User: A phenylalanine sits beside a proline in a loop between helices of the CdvA-like coiled-coil domain-containing protein from Sulfolobaceae. What does a minibinder need at this site?

Target: MTKELTPLERLQLMIPGYRGYKTKDLIRQDDFLIRSSVKNKLELTLNKIAEVEAQIASSSPFSPELKKLETLASKIRTVIGDVASAQGGGADVYSRWKVTVEALDEIVKNDLDMVTVAEEVYNSLSSGKVEDVSLKIDQLKKIISKRQQLFFPPEYR

Starting binder: SGLSKEEQSELLARVLGKVIRALQGAFNQVEEVEDKVAYLRIIIRIYKYMLKEAEKIDPKSQLVKDTKKSIKEHEALLAVWEKKWAAIQAAQ

Modelled complex:
Amino acid sequence: MTKELTPLERLQLMIPGYRGYKTKDLIRQDDFLIRSSVKNKLELTLNKIAEVEAQIASSSPFSPELKKLETLASKIRTVIGDVASAQGGGADVYSRWKVTVEALDEIVKNDLDMVTVAEEVYNSLSSGKVEDVSLKIDQLKKIISKRQQLFFPPEYR
Amino acid sequence: SGLSKEEQSELLARVLGKVIRALQGAFNQVEEVEDKVAYLRIIIRIYKYMLKEAEKIDPKSQLVKDTKKSIKEHEALLAVWEKKWAAIQAAQ
């Protein structure tokens, strides 16, 4: 069996209903699905931080680790805001710019990267290494910034 | 477990309430505005976690209602302390 999954196929397994921006009617749906998936994973990460903070505070409420976790949580809250405001496409954008097949493939690959790194942020918190999580959040922030540009014609970037 | 919804809510409130009270004590003892802001953010994050767990148990429970009220109150207090912190940063 079997060929390796394409980026679109991988995203469709992770996010049922994602179709890769292939029609104008689906651009808003796919954009919402991707941003919601990333936002939800980051919110789960904040819940995990709360669990760790509760464990520490039960015996050591002055631990400097609490401030490190709050700093990480503040960084995550910023990225949640960034992804919520990073609407990548709508009828207006698509109407003014015809997206080529190649541009759609690039957007889909970037979406896979974004979802994948959001998963890694959540998973790296399980290892307990705050600095590793912080680096992955920086990576995610860059991917979110790149996403906004991919929905515009190259001459407007 | 075999706990009723009310018993689950009471256990949740007891465990996390103890944690929140410890953090409120720490908030009262720290002197730096930045540290007070950090503690309020942590307290609110733990209340929000408690709210999600309480909603899974029983979304109409008194615990859900009380937790929502506590979040609103602490968010109002956080806004006050964040304004103080912003003023300090602007003066630097």

Expert: The binder's first helix reaches that loop, the target's P61 and F62, while its second lies along the target's helices. All structures and binding effects here are computed, not measured.

User: The first step changes the binder from R to K at positions 41 and 45. What happens?

Expert: Both arginines form salt bridges with target E70, and R45 also pairs with target E53. The variant is a far poorer predicted binder, with no reliable placement. Charge is preserved, so arginine's reach and hydrogen bonding may matter at one or both positions.

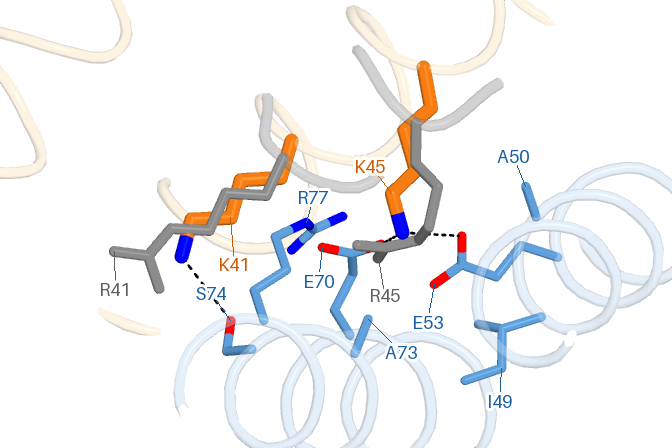
R to K at positions 41 and 45 near target E53 and E70, with old side chains gray, new ones orange and target residues blue. In every panel, a dashed line is a polar contact in that particular model; only those that persist from model to model count as bonds in the text.

User: What about A to W at position 26 and D to E at 35?

Expert: A26 rests against target F62, and D35 pairs with target K67. This too is a far poorer predicted binder, and its position is uncertain. Tryptophan may crowd the loop.

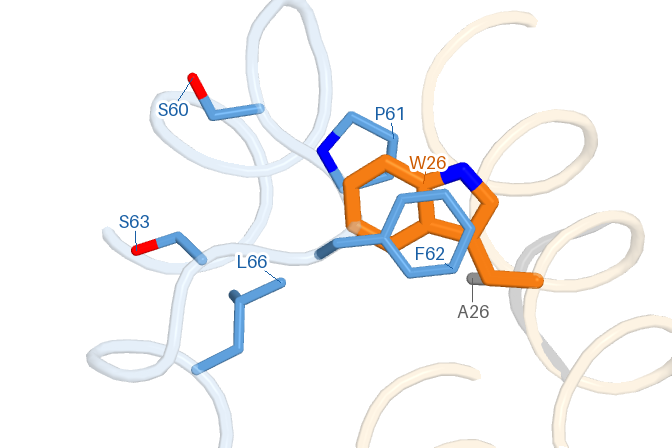
A to W at position 26, overlaid on the parent's pose near target P61 and F62.

User: And E to A at position 6, V to A at 19 and K to A at 72?

Expert: Only V19 has steady contacts, with target A54 and S58. The result is a far better predicted binder and becomes the parent. A19 keeps the A54 contact and binder I46 gains target A50, although E34 loses its salt bridge to target K67 and Y49 its hydrogen bond to target E51. A smaller residue at 19 plausibly lets the helices settle closer, but the other substitutions could contribute.

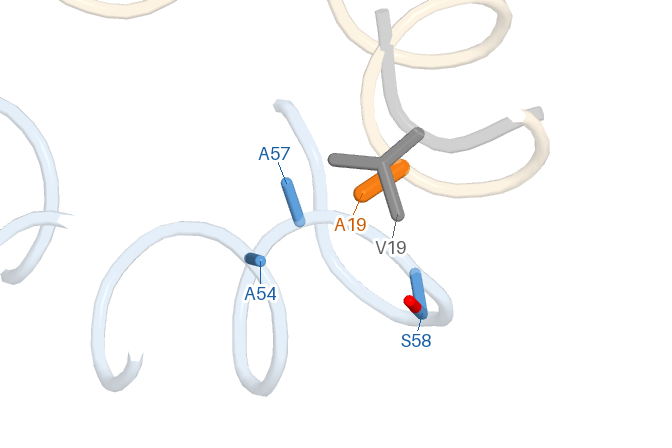
V to A at position 19 beside target A54, A57 and S58.

User: How about A to K at position 38 and I to N at 42?

Expert: A38 grazes target E70, while I42 nestles among target E53, L66 and E70. The pair gives a much poorer predicted binder that cannot be reliably placed. Losing a central nonpolar side chain is one likely cause.

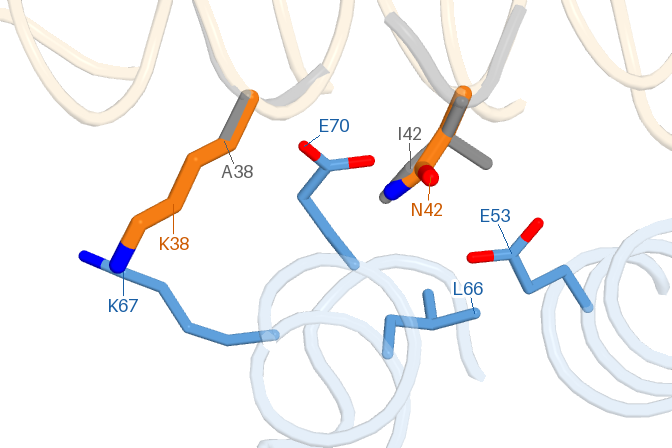
A to K at position 38 and I to N at 42, overlaid on the parent's pose near target L66 and E70.

User: A to W at position 19, with E to D at 34?

Expert: A19 meets target A54, and E34 brushes target K67. This is a far poorer predicted binder, without a dependable arrangement. Tryptophan probably cannot fit between the helices.

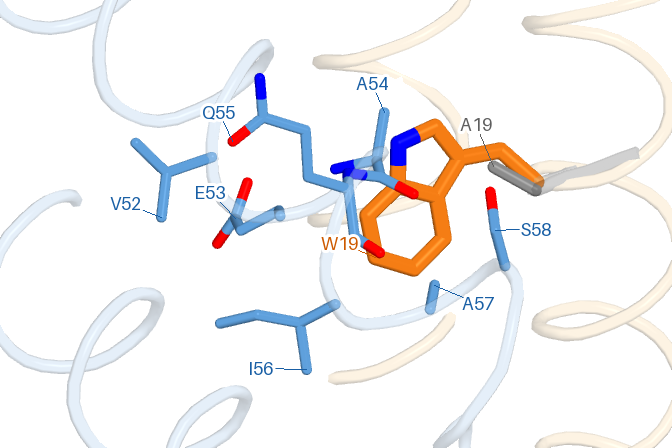
A to W at position 19, overlaid on the parent's pose near target A54 and A57.

User: What follows from A to I at position 38, Y to Q at 39 and R to G at 41?

Expert: In the parent, A38 skims target E70, R41 pairs with it, and Y39 hydrogen-bonds to the backbone of target P61. A far poorer predicted binder results. I38 lies against target K67 and E70, and Q39 keeps the backbone bond, but G41 hardly reaches E70. The missing salt bridge, or glycine loosening the helix, may explain it.

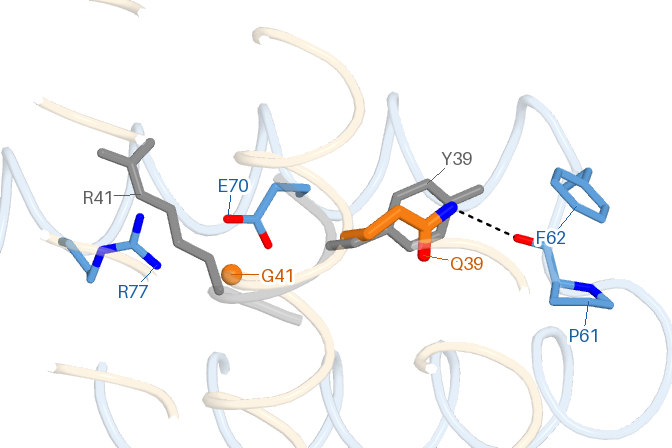
Y to Q at position 39 and R to G at 41, with target P61, F62 and E70.

User: And A to V at position 19 with A to Y at 26?

Expert: These alanines touch target A54 and F62, respectively. Enlarging both makes a much poorer predicted binder with no trustworthy placement. Either could crowd the target, though the starting design does dock with valine at 19.

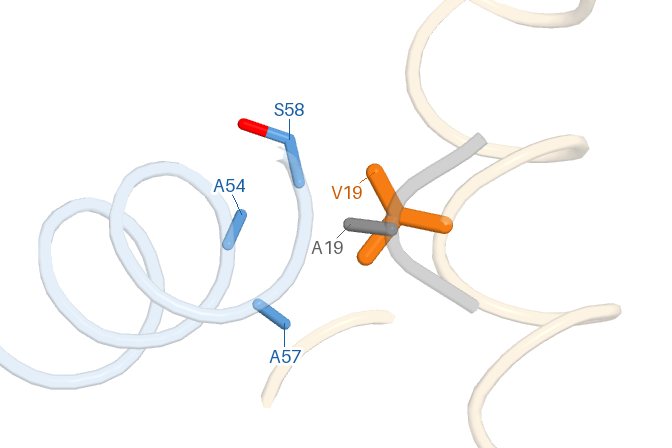
A to V at position 19 near target A54, A57 and S58.

User: What of A to T at position 22, E to K at 34 and Y to F at 49?

Expert: A22 contacts target P61, E34 grazes target K67, and Y49 covers target N47, A50 and E51. This step yields a poorer predicted binder. T22 keeps its contact, K34 has no steady partner, and F49 loses target N47. The missing hydroxyl, or positive charge near target K67, could be responsible.

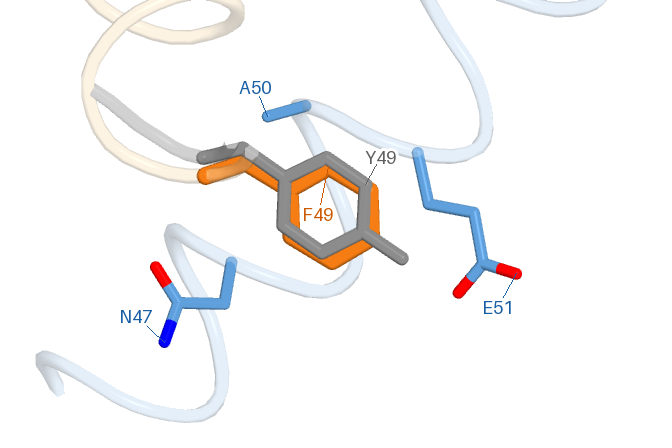
Y to F at position 49 beside target N47, A50 and E51.

User: A to L at position 19, A to D at 26 and R to V at 41?

Expert: The old residues meet target A54, F62 and E70, respectively. The variant is a far poorer predicted binder, and its docking is unresolved. Crowding, charge against an aromatic ring and a lost salt bridge are all plausible causes.

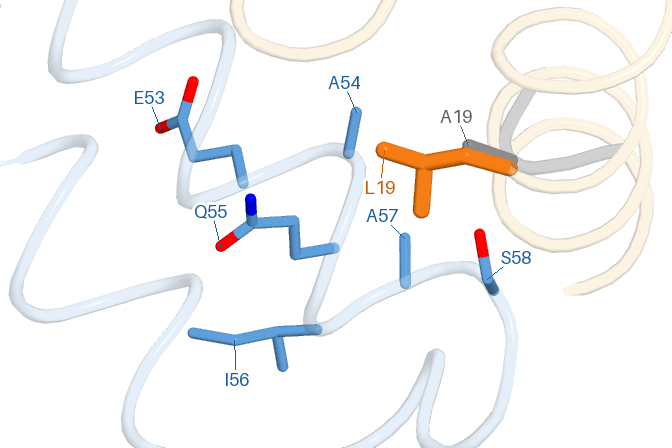
A to L at position 19, overlaid on the parent's pose near target A54 and A57.

User: How do I to N at position 46 and Y to Q at 49 fare?

Expert: I46 covers target A50, E53 and A54, next to Y49 on target N47, A50 and E51. Together they give a much poorer predicted binder. N46 hydrogen-bonds to target E53, and Q49 loses target E51. The new bond apparently cannot replace nonpolar contact over the target's alanines.

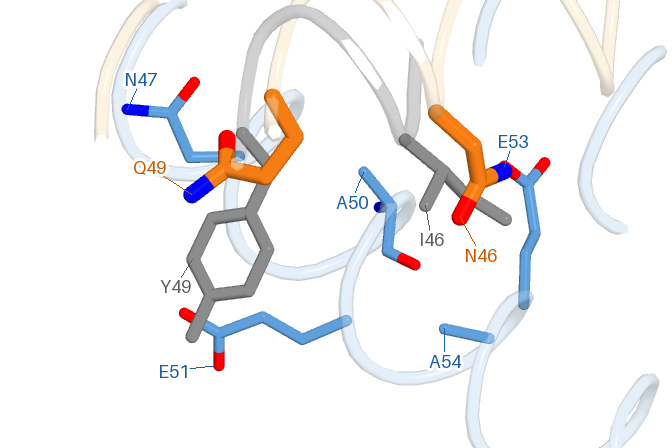
I to N at position 46 and Y to Q at 49, with target A50, E51, E53 and A54.

User: And K to G at position 18 with D to A at 35?

Expert: K18 leans on target S58, and D35 pairs with target K67. This is about as good a predicted binder as the parent, which stays. Both contacts disappear, suggesting that they contribute little, perhaps because water competes for them.

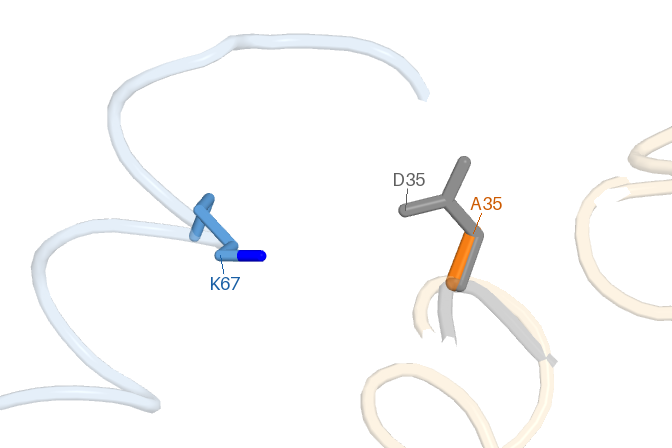
D to A at position 35 near target K67.

User: What about A to V at position 22, L to V at 23 and I to H at 42?

Expert: A22 touches target P61, L23 target A57, and I42 target E53, L66 and E70. The outcome is a far poorer predicted binder, with no settled placement. Histidine may suit the nonpolar contact badly, and branched valines may disturb the first helix.

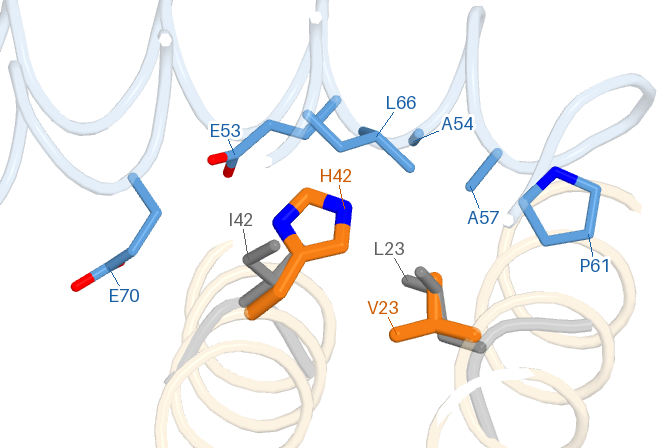
L to V at position 23 and I to H at 42, overlaid on the parent's pose near target A57 and L66.

User: K to L at position 18, A to Q at 26 and Y to Q at 49?

Expert: K18 meets target S58, A26 target F62, and Y49 the patch around target A50. Here the design is a much poorer predicted binder whose contacts cannot be trusted. Losing the aromatic ring may hurt, as may added length beside the loop.

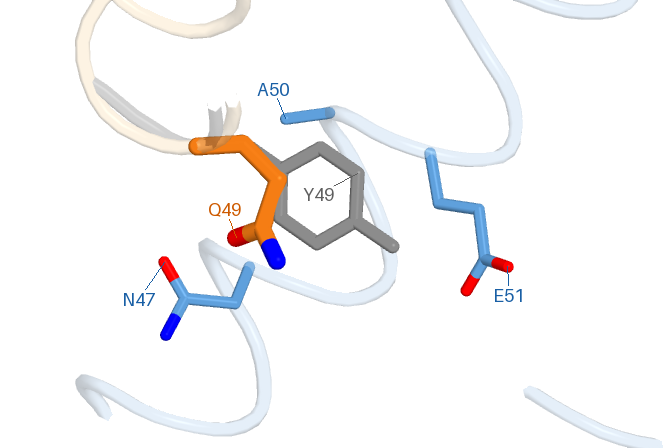
Y to Q at position 49, overlaid on the parent's pose near target N47, A50 and E51.

User: And A to I at position 38 with K to Y at 52?

Expert: A38 only brushes target E70, as K52 does target N47. This variant is a better predicted binder and is carried forward as the parent. I38 rests against target K67 and E70, Y52 reaches target L44, and binder R45 adds target L46. Broader nonpolar contact probably helps, including along the carbon stems of charged residues, though neither substitution is tested alone.

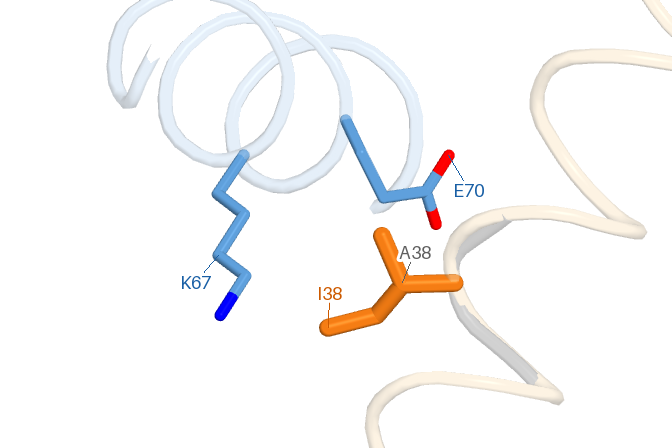
A to I at position 38 beside target K67 and E70.

User: What comes of K to S at position 18, I to F at 46 and Y to T at 52?

Expert: K18 touches target S58, I46 target A50, E53 and A54, and Y52 target L44. A far poorer predicted binder emerges, with no reliable docking. Phenylalanine may be too bulky, and threonine too short to reach the leucine.

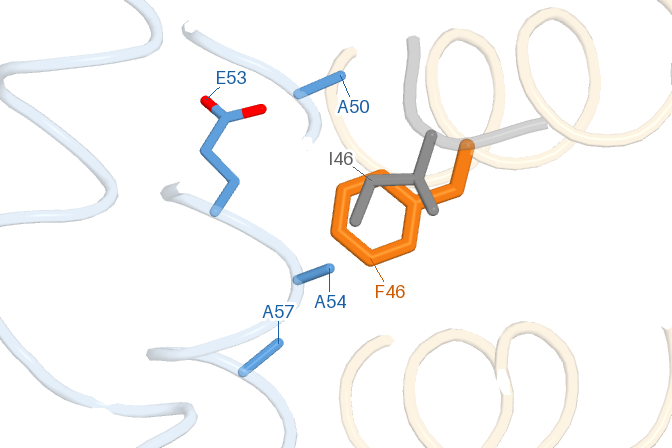
I to F at position 46 near target A50, E53 and A54.

User: K to S at position 18, A to I at 26 and Y to R at 49?

Expert: The parent's residues contact target S58, F62 and the A50 patch, respectively. This one is a poorer predicted binder. R49 bonds to the backbone of target N47 and pairs with target E51, while S18 loses contact. I26 touches target P61 and F62, but binder A22, Q29 and Y39 lose their loop contacts, suggesting that isoleucine pushes the loop away.

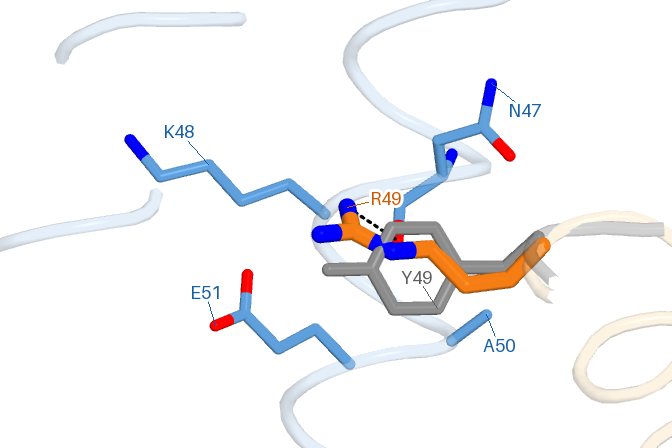
Y to R at position 49 with target N47, A50 and E51.

User: How about L to F at position 23 with Y to R at 49?

Expert: L23 sits against target A57, and Y49 against target N47, A50 and E51. The combination is a far poorer predicted binder. R49 makes the same polar bonds as before, and F23 spreads over target E53, A57, P61 and L66. Neighboring contacts shift, so the ring may alter how the binder sits, but the contacts alone do not explain so large a drop.

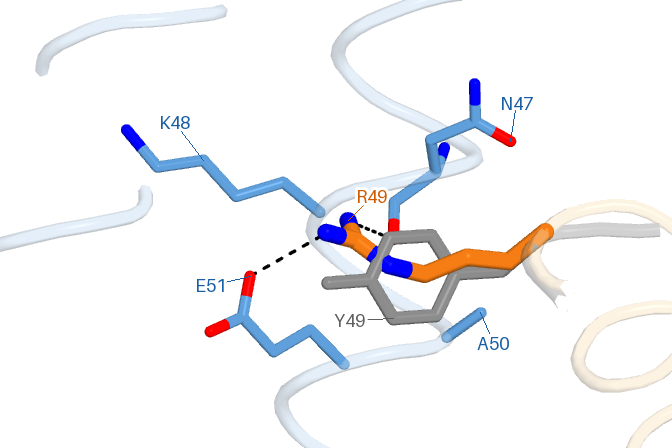
Y to R at position 49 beside target N47, K48 and E51.

User: Which design is best overall?

Expert: The one with alanines at positions 6, 19 and 72, plus I38 and Y52. It is a far better predicted binder than the start, with a confidently modelled interface.

Final binder: SGLSKAEQSELLARVLGKAIRALQGAFNQVEEVEDKVIYLRIIIRIYKYMLYEAEKIDPKSQLVKDTKKSIAEHEALLAVWEKKWAAIQAAQ

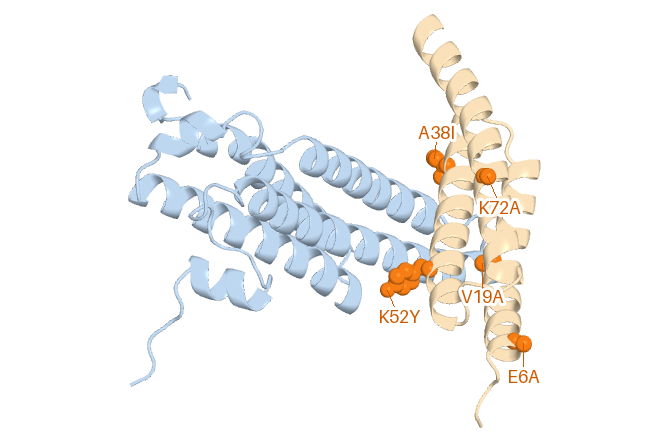
The final complex, with the target pale blue, the binder pale orange and side chains that differ from the start as orange spheres.

User: What does this target want from a binder?

Expert: The substitutions come in groups, so individual roles are inferred. On the binder's second helix, the predictions favor nonpolar I42 and I46 over target L66, A50 and A54, flanked by I38, Y49 and Y52. They also favor arginines at 41 and 45 facing the acidic patch of target E53 and E70. On the first helix, they favor alanines at 19, 22 and 26 against target A54, P61 and F62, with leucine at 23. Binder K18 and D35 appear dispensable.

The predictions argue against bulk at 19 or 26, polar residues at 42 or 46, shortening the arginines and replacing Y49.